Engineer: The target is the bacterial PhnB protein: MIYADDADAAVERAVKAGAKVVQPVEDQFWGDRMGTVVDPFGHKWMLGTHKEDVSPEEMQRRGDEWVQSQMK

The starting antibody Fv, numbered sequentially along each chain, is: VH: QVQLVQSGAEVKKPGASVKVSCKASGYTFTNYFMHWVRQAPGQGLEWMGETLPSVDYETYNEKFKGKATMTRDTSTSTAYMELSSLRSEDTAVYYCTIYDQTLMAMHYWGQGTLVTVSS VL: DIVMTQTPLSLSVTPGQPASISCRSSQSLRYFGGLTFLEWYLQKPGQSPKLLIYKASLRFSGVPDRFSGSGSGTDFTLKISRVEAEDVGVYYCFQDLGYLQTFGQGTKLEIK

Structure prediction before any mutation:
């Protein structure tokens, strides 16, 4: 797990260095923007940047909506 | 719906090997990590490792390196875990489970496979 | 290794009464921005484990709102506001911060 100032740039640099994208960089419902890569040595890296402070109540609501959207 | 159906119970002698299968079906949106978890009789849950079917990626709990080998067959959507040089302490229920990268949690579990190692 | 320590290891509760289970990690489970790598699972007798709580405090789909998770850093709590007979089983906390992921020992909940 690695915090980055800019998750998009961090993933782009990792790909140029030979990493494969496992999860594209996206804004996640809990307020982080993050993606996941596997490096050429077989290590998994989650690269994220904090974008938004989300209240616990809103986070639960967004989480429920996200899970429901995946079940359709 | 996503389902994980594991192979049936096995009884083995010490020194043998066993290969547990885990067939995924019903939902294939993106590549998911597959995790394996074991539970010895009367004991708690123990994480064994993870694989990613789309790439050559696996990470093992150090305790199980050399004991367990996790593989897969994408043409049949089936994950495998092979245990070698079986000993009585390898007796356990072995679960496969899908790790959702957005939830960061194991939300679909197989039914478990009991492997019994006895003389 | 991150060691997960649960207390109590077993618990008997009268139906309708609250229950509380603690989980302590040997290291902070906080990611930047407050994301916490802590889950709770319930294994009912004879069943596979099921996800209850993810990200320390979010209920998974279908989990009754009488279940709540709280905590951050190293100290976490699962609460059941009113225990029902169907809540019997073993509750596990789980961390997935590092490449080596670990469960707590489990807490067995029984009805008194």
């Amino acid at each position: 797990m690695i915090y980055a100032d800019d998750a998009d740039a961090a993933v782009e640099r990792a790909v140029k260095a030979g990493a494969k994208v496992v999860q594209p960089v996206e804004d996640q419902f809990w307020g982080d923007r993050m993606g996941t890569v596997v490096d050429p040595f077989g290590h998994k890296w989650m690269l994220g940047t904090h974008k938004e402070d989300v209240s616990p109540e809103e986070m639960q609501r967004r989480g429920d909506e996200w899970v429901q959207s995946q079940m359709k | 719906q996503v389902q994980l159906v594991q192979s049936g119970a096995e009884v083995k002698k010490p020194g043998a090997s066993v290969k547990v299968s885990c067939k995924a079906s019903g939902y294939t949106f993106t590549n998911y990590f597959m995790h394996w978890v074991r539970q010895a009789p009367g004991q708690g849950l123990e994480w064994m490792g993870e694989t990613l079917p789309s790439v050559d990626y696996e990470t093992y709990n150090e305790k199980f390196k050399g004991k367990a080998t996790m593989t897969r067959d994408t043409s049949t959507s089936t994950a495998y875990m092979e245990l070698s040089s079986l000993r009585s302490e390898d007796t356990a229920v072995y679960y496969c489970t899908i790790y959702d990268q957005t939830l960061m949690a194991m939300h679909y579990w197989g039914q478990g496979t009991l492997v019994t190692v006895s003389s | 290794d991150i060691v997960m320590t649960q207390t109590p290891l077993s618990l008997s509760v009268t139906p309708g009464q609250p229950a509380s289970i603690s989980c302590r990690s040997s290291q902070s489970l906080r990611y930047f921005g407050g994301l916490t790598f802590l889950e709770w699972y319930l294994q009912k007798p004879g069943q596979s484990p099921k996800l209850l709580i993810y990200k320390a405090s979010l209920r998974f789909s279908g989990v009754p709102d009488r279940f709540s998770g709280s905590g951050s850093g190293t100290d976490f709590t699962l609460k059941i506001s009113r225990v029902e007979a169907e809540d019997v089983g073993v509750y596990y906390c789980f961390q997935d911060l590092g490449y080596l992921q670990t469960f707590g020992q489990g807490t067995k909940l029984e009805i008194k």

Analyst: All structures and outcomes here are computed predictions, and none has been confirmed by experiment.

Engineer: Does light-chain F37T, in CDR-L1, impair binding?

Analyst: No, predicted binding is left intact. F37 lies against target M1, while the smaller threonine finds no steady partner. That contact appears dispensable, but with nothing gained, the starting design remains the baseline.

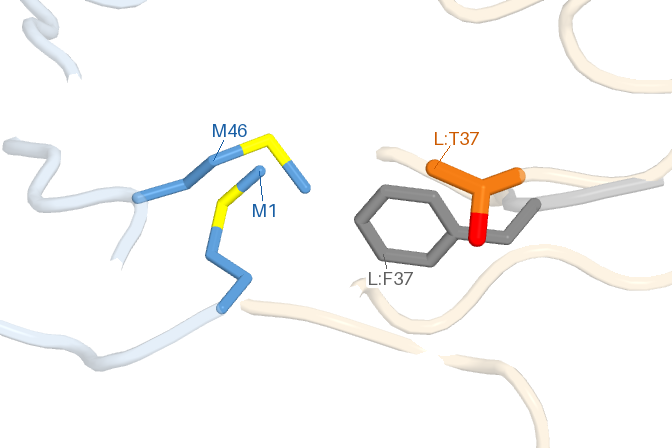
Light-chain F37T near target M1 and M46, with the old side chain gray, the new one orange and target residues blue. Only one of the repeated predictions is pictured each time, with dashes for its possible hydrogen bonds; a bond that most other predictions lack is treated as absent in the text.

Engineer: Would heavy-chain M104L, in CDR-H3, bind less well than the baseline?

Analyst: Yes, it is predicted to bind less well. Methionine reaches target W30, M34 and M46, whereas leucine keeps only M46. Light-chain L35 picks up target M59, but heavy-chain T102 loses its hydrogen bond to target Q23. The branched leucine may fit this hydrophobic patch less easily in the present setting.

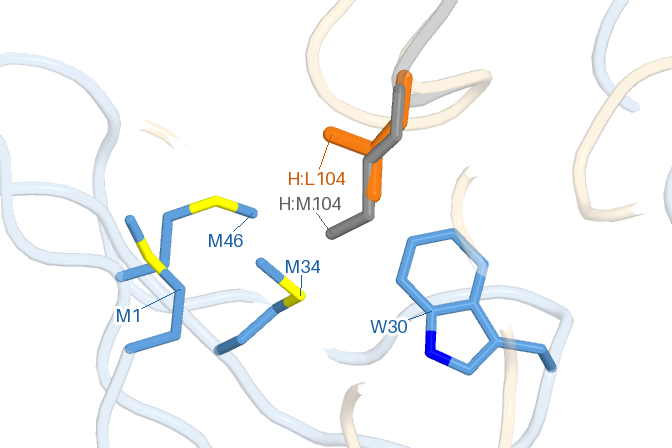
Heavy-chain M104L with target M1, W30, M34 and M46.

Engineer: Is light-chain F37N with the framework mutation light-chain Y54D likely to gain or lose affinity?

Analyst: It is likely to lose affinity. N37 gives up target M1, and D54 loses the tyrosine's faint contact with target F29, G63 and V67. Since F37T was tolerated, suspicion falls on placing a charge near that nonpolar surface, though neither mutation is isolated.

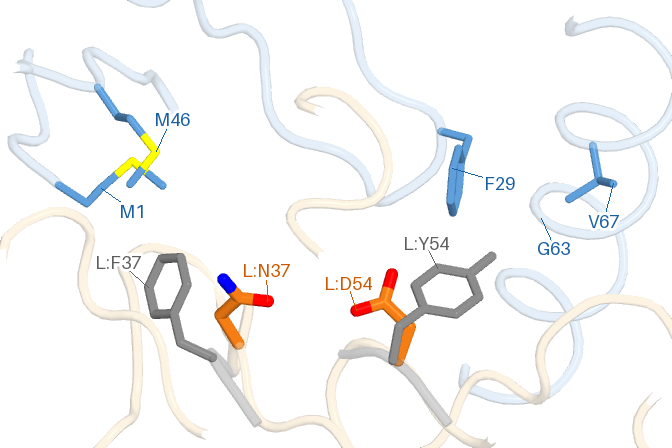
Light-chain Y54D and F37N with target M1, F29, M46, G63 and V67.

Engineer: Do light-chain L35V in CDR-L1 and S57F in CDR-L2 impair binding?

Analyst: No, they improve predicted binding, and both enter the baseline. Valine preserves leucine's contact with target W30. Where serine only grazed target Q60, phenylalanine rests on P56 and M59 of the target helix. Light-chain F32 also gains target I2, and light-chain F37 gains target M46. Covering nonpolar helix surface with a ring is a plausible benefit, but the credit belongs to the pair.

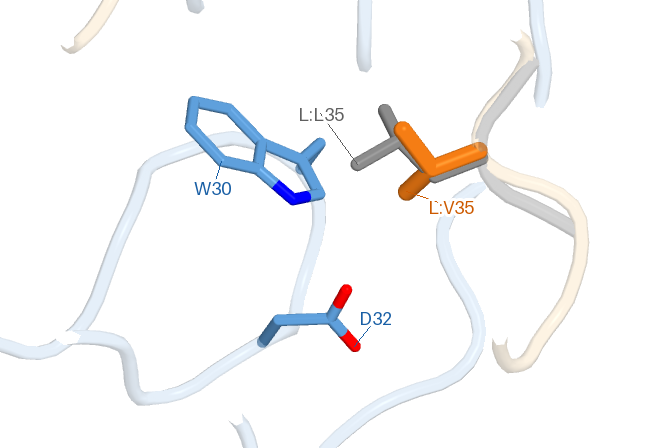
Light-chain L35V with target W30 and D32.

Engineer: Would light-chain Y31P, in CDR-L1, bind less well than that baseline?

Analyst: No, it is expected to bind better, and it is carried forward. Tyrosine contacts target M1 and I2 and hydrogen-bonds to the M1 backbone, while proline merely brushes target Y3. Elsewhere, light-chain V35 gains a backbone hydrogen bond to target D32 and heavy-chain V55 meets target V22, although heavy-chain M104 leaves target M34. Proline restricts the backbone, so it may hold the loop in a shape that suits its neighbours.

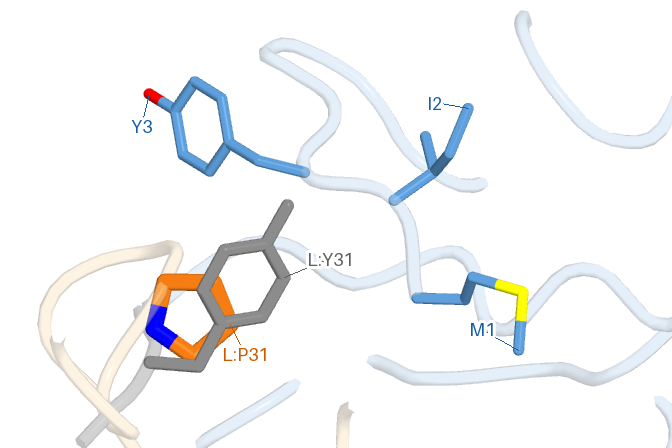
Light-chain Y31P with target M1, I2 and Y3.

Engineer: Assess whether heavy-chain M104L with light-chain F37L gains or loses affinity.

Analyst: Likely neither; affinity probably holds, and the baseline stays. L104 retains target W30, L37 has only a slight hold on target M46, and light-chain F32 loses target M34. M104L was costly earlier, when it lost W30, so its effect may depend on whether the surroundings preserve that contact.

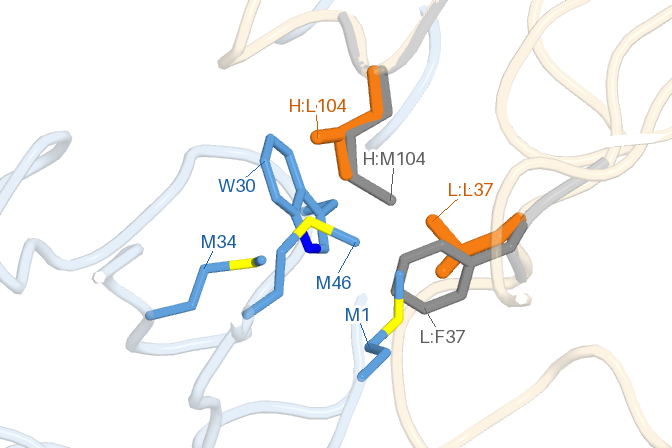
Heavy-chain M104L and light-chain F37L with target M1, W30, M34 and M46.

Engineer: Does heavy-chain T102G in CDR-H3, together with light-chain P31F, impair binding?

Analyst: Yes, modelled binding is impaired. Threonine hydrogen-bonds to target Q23 and nestles against target F29, W30 and W66, which glycine hardly reaches. F31 contacts target M1, I2 and Y3, but light-chain F32 loses target M34 and G48, and light-chain V35 loses its bond to target D32. Either mutation could contribute.

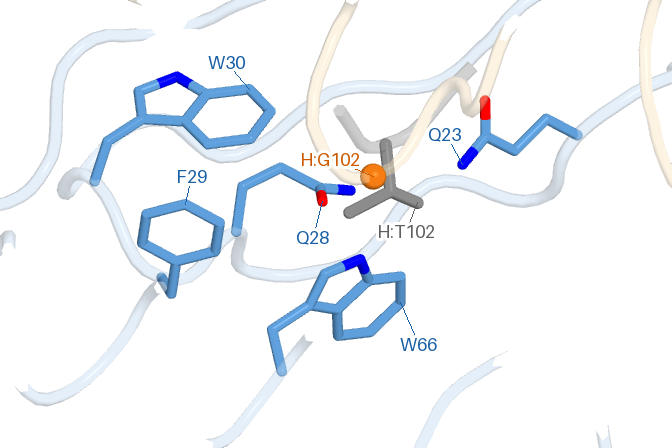
Heavy-chain T102G with target Q23, Q28, F29, W30 and W66.

Engineer: Would heavy-chain F33I, in CDR-H1, bind less well than the baseline?

Analyst: Yes, less well by prediction. The ring lies against target K44, and isoleucine scarcely touches it. Despite some new contacts elsewhere, heavy-chain V55 leaves target V22 and the bond to target D32 disappears. A flat ring probably covers lysine's long hydrocarbon stem better than a branched side chain does.

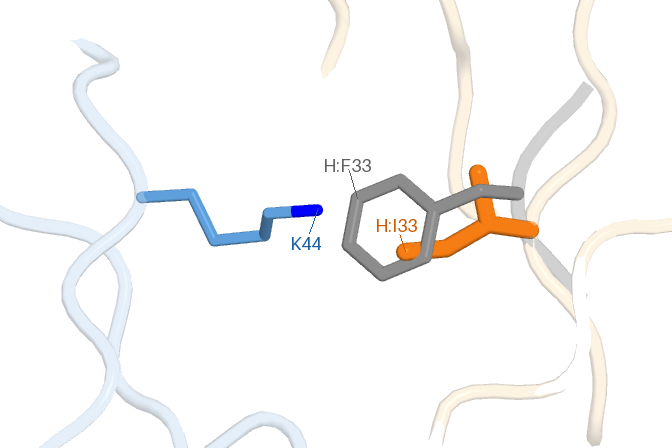
Heavy-chain F33I with target K44.

Engineer: Is heavy-chain N31H, also in CDR-H1, likely to gain or lose affinity?

Analyst: Neither, as predicted affinity is about the same. Asparagine and histidine both lack a steady target contact here, so the baseline is unchanged.

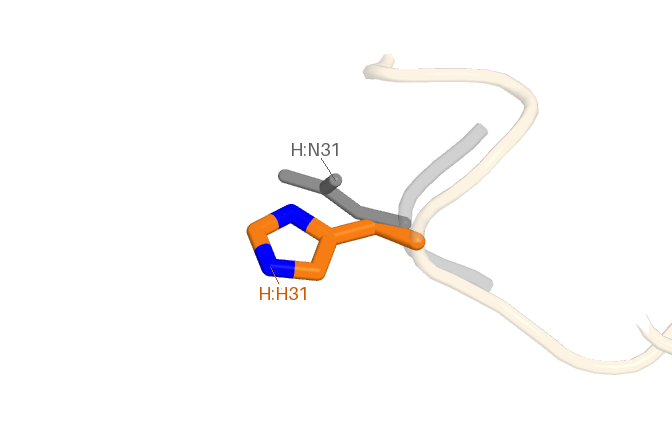
Heavy-chain N31H, with no target residue close enough to be drawn.

Engineer: Do heavy-chain Y57K in CDR-H2 and light-chain Y54R impair binding?

Analyst: Yes, the predicted loss is large. Heavy-chain Y57 spans target V38, G42 and K44, while lysine shifts to F41 and G42. Light-chain R54, like the tyrosine, only skims target F29, G63 and V67. Heavy-chain D100 and T102 also lose target W66 and F29, respectively. Replacing a ring with a positive charge near target K44 looks unfavorable, though the arginine may share the blame.

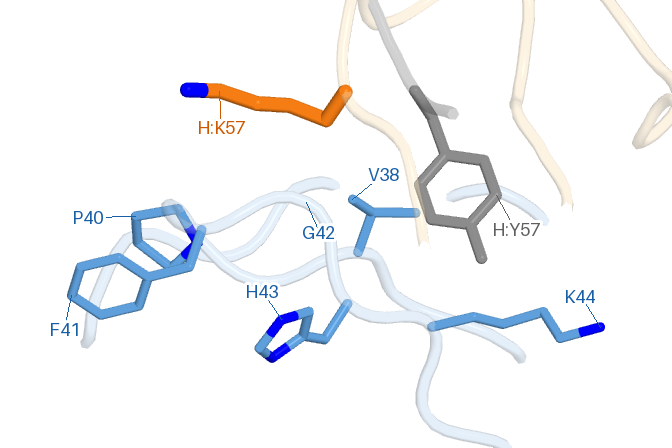
Heavy-chain Y57K with target V38, P40, F41, G42, H43 and K44.

Engineer: Would heavy-chain T102G alone bind less well than the baseline?

Analyst: Yes, it is computed to bind less well. The hydrogen bond to target Q23 and close packing with target F29, W30 and W66 go again, as does light-chain V35's bond to target D32. Heavy-chain M104 gains target M34 and M46 without making up the loss. This isolates threonine's value, probably as a small side chain offering both a hydroxyl and a methyl group.

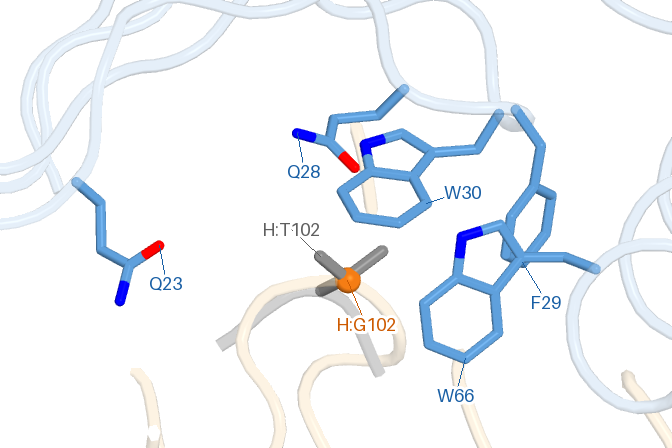
Heavy-chain T102G with target Q23, Q28, F29, W30 and W66.

Engineer: Assess heavy-chain L103V in CDR-H3 with light-chain G33V in CDR-L1.

Analyst: That variant is likely to lose affinity. V103 still meets target W66, and V33 firms up glycine's marginal contact with target H50, but light-chain V35 loses its bond to target D32. The loop may need glycine's backbone freedom, or the shorter V103 may cover W66 less well; the contacts do not settle it.

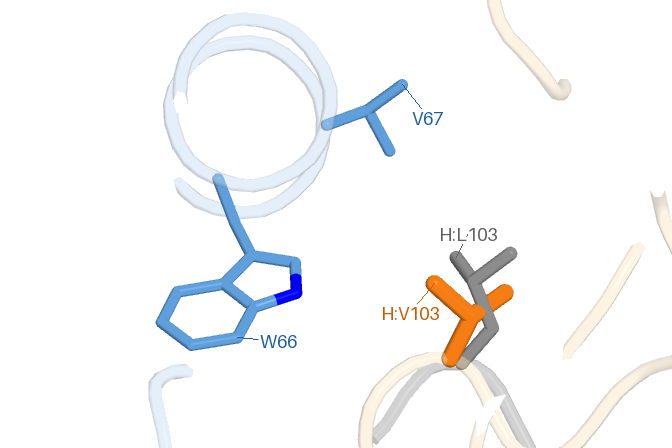
Heavy-chain L103V with target W66 and V67.

Engineer: Do heavy-chain Q101M in CDR-H3 and light-chain L58W in CDR-L2 impair binding?

Analyst: Yes, severely in the prediction. Methionine keeps target Q23 and adds V22, but cannot reproduce glutamine's hydrogen bond to target T36. Tryptophan trades leucine's contacts with target F29 and Q60 for P56, retaining M59, while light-chain F57 loses target P56. Both the missing polar bond and crowding along the helix are plausible causes.

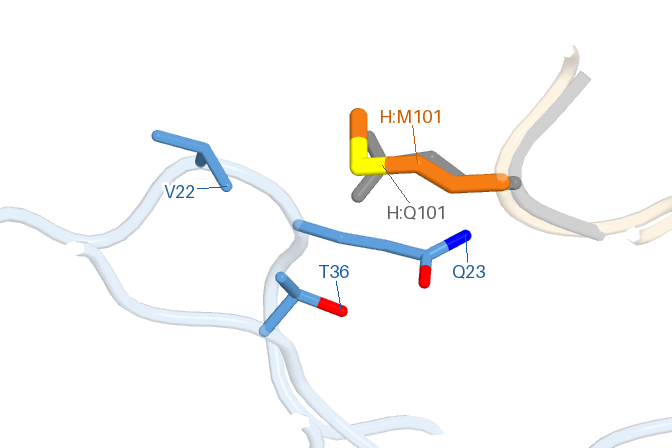
Heavy-chain Q101M with target V22, Q23 and T36.

Engineer: Would heavy-chain F33L with light-chain R59Y, in CDR-L2, bind less well than the baseline?

Analyst: Yes, it is expected to bind far less well. Y59 keeps arginine's backbone hydrogen bond to target Q60 and adds packing there. L33 moves from target K44 to V22, and heavy-chain Y57 loses target G42 and K44. Together with F33I, this suggests that K44 needs its aromatic cover, although R59Y is not separately assessed.

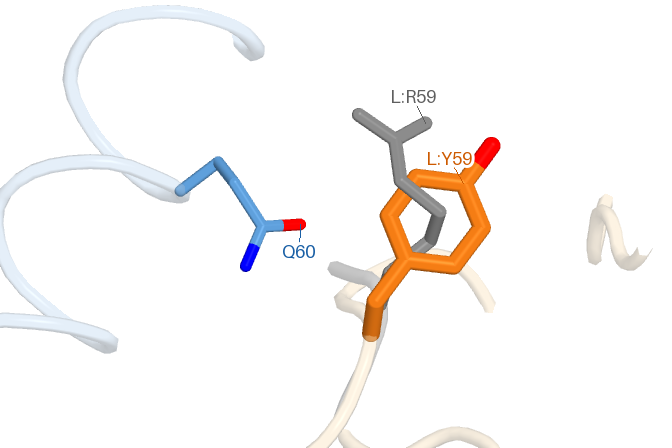
Light-chain R59Y with target Q60.

Engineer: Is heavy-chain T102G with light-chain V35I likely to gain or lose affinity?

Analyst: A loss is likely. Glycine again gives up threonine's bond to target Q23 and its snug aromatic contacts. I35 retains target W30 but lacks valine's backbone bond to target D32. T102G alone also removes that bond, so this says little against isoleucine, beyond its failure to rescue the variant.

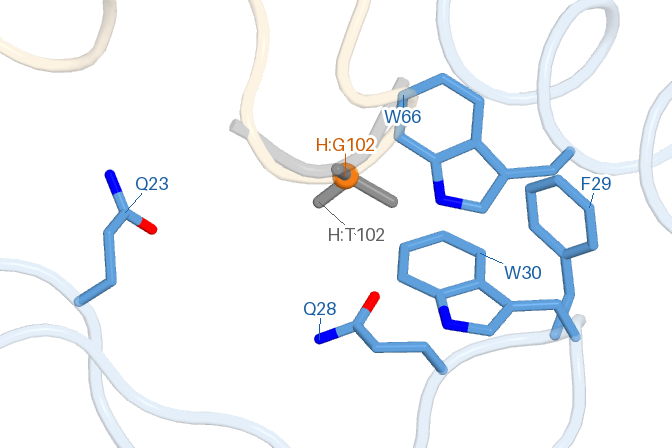
Heavy-chain T102G with target Q23, Q28, F29, W30 and W66.

Engineer: Does heavy-chain Y108F, in CDR-H3, impair binding?

Analyst: No, modelled binding is left intact. Tyrosine has no steady partner, while phenylalanine reaches M71 near the target's C-terminus. This peripheral contact seems to add little, and the baseline stays.

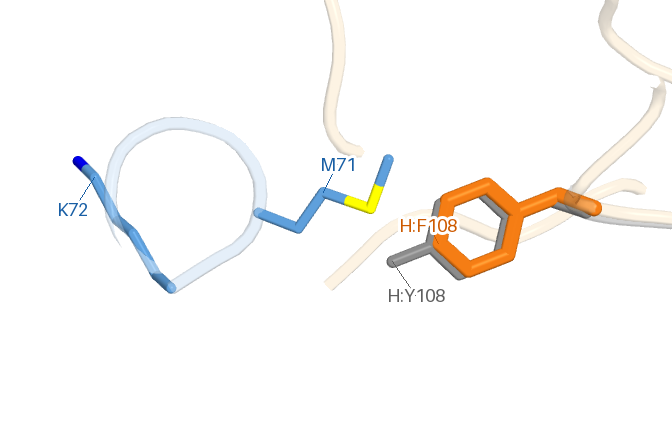
Heavy-chain Y108F with target M71 and K72.

Engineer: Would light-chain F32Y in CDR-L1 with light-chain F57Y bind less well than the baseline?

Analyst: Yes, the prediction is weaker binding. F32 sits against target Y3, D32, M34 and G48, but tyrosine keeps only Y3, and light-chain V35 loses its bond to target D32. Y57 preserves the contacts with target P56 and M59. That points to a poorly accommodated hydroxyl at light-chain 32, without isolating it.

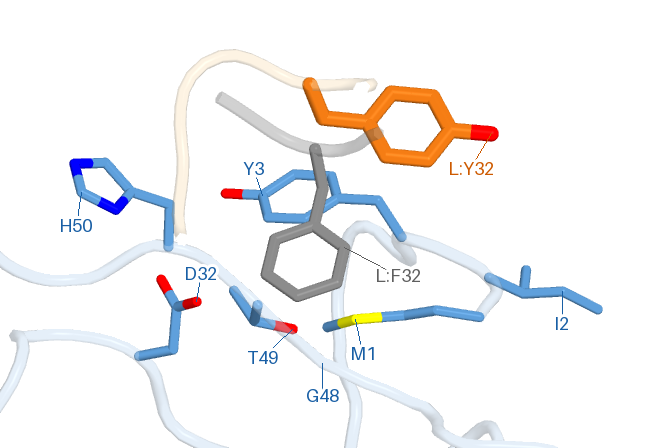
Light-chain F32Y with target M1, I2, Y3, D32, G48, T49 and H50.

Engineer: Assess light-chain L97M with light-chain Y99T, both in CDR-L3.

Analyst: They are likely to gain affinity, and both are kept. Leucine only grazes target M1, whereas methionine settles against target I2. T99 lightly touches target M1, where tyrosine had no steady contact. Light-chain F32 gains target A4 and L47, while heavy-chain T102 loses target F29. A flexible methionine and a smaller neighbour may together let the light chain sit closer to the target's strands.

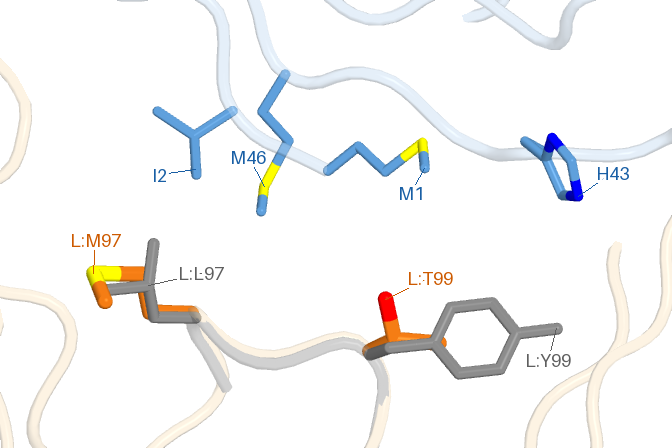
Light-chain L97M and Y99T with target M1, I2, H43 and M46.

Engineer: Which design is best overall?

Analyst: The one carrying light-chain Y31P, L35V, S57F, L97M and Y99T. It is predicted to bind far better than the start, with a confidently modelled interface: VH: QVQLVQSGAEVKKPGASVKVSCKASGYTFTNYFMHWVRQAPGQGLEWMGETLPSVDYETYNEKFKGKATMTRDTSTSTAYMELSSLRSEDTAVYYCTIYDQTLMAMHYWGQGTLVTVSS VL: DIVMTQTPLSLSVTPGQPASISCRSSQSLRPFGGVTFLEWYLQKPGQSPKLLIYKAFLRFSGVPDRFSGSGSGTDFTLKISRVEAEDVGVYYCFQDMGTLQTFGQGTKLEIK

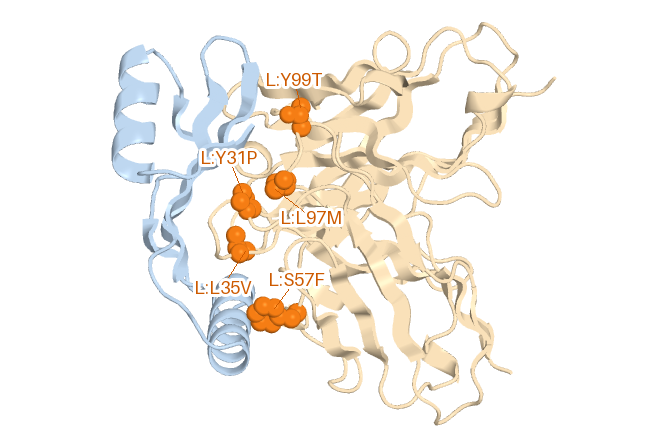
The final complex, with the target pale blue, the binder pale orange and side chains that differ from the start as orange spheres.

Engineer: What does this target want from a binder?

Analyst: The predictions favor keeping the heavy-chain contacts. Aromatic F33 and Y57 cover target K44, which also forms a salt bridge with heavy-chain E50. Heavy-chain T102 supplies a hydrogen bond to target Q23 and compact packing against target W30 and W66. Beside it, they favor polar Q101 and hydrophobic L103 and M104, with leucine at 104 tolerated in only one setting.

On the light chain, they favor proline at 31, phenylalanine at 32 against the target's strands, and valine at 35 beside target W30 and D32. F57 and L58 provide nonpolar cover for the helix around target M59, while M97, paired with T99, reaches target I2.

They disfavor glycine at heavy-chain 102 and branched aliphatic side chains at heavy-chain 33. On the evidence of paired mutations only, they also argue against charges at heavy-chain 57 or light-chain 54, extra bulk at light-chain 33 or 58, and a hydroxyl at light-chain 32. Added contacts alone do not ensure better predicted binding, so the favored mutations are those that also leave neighbouring residues well seated.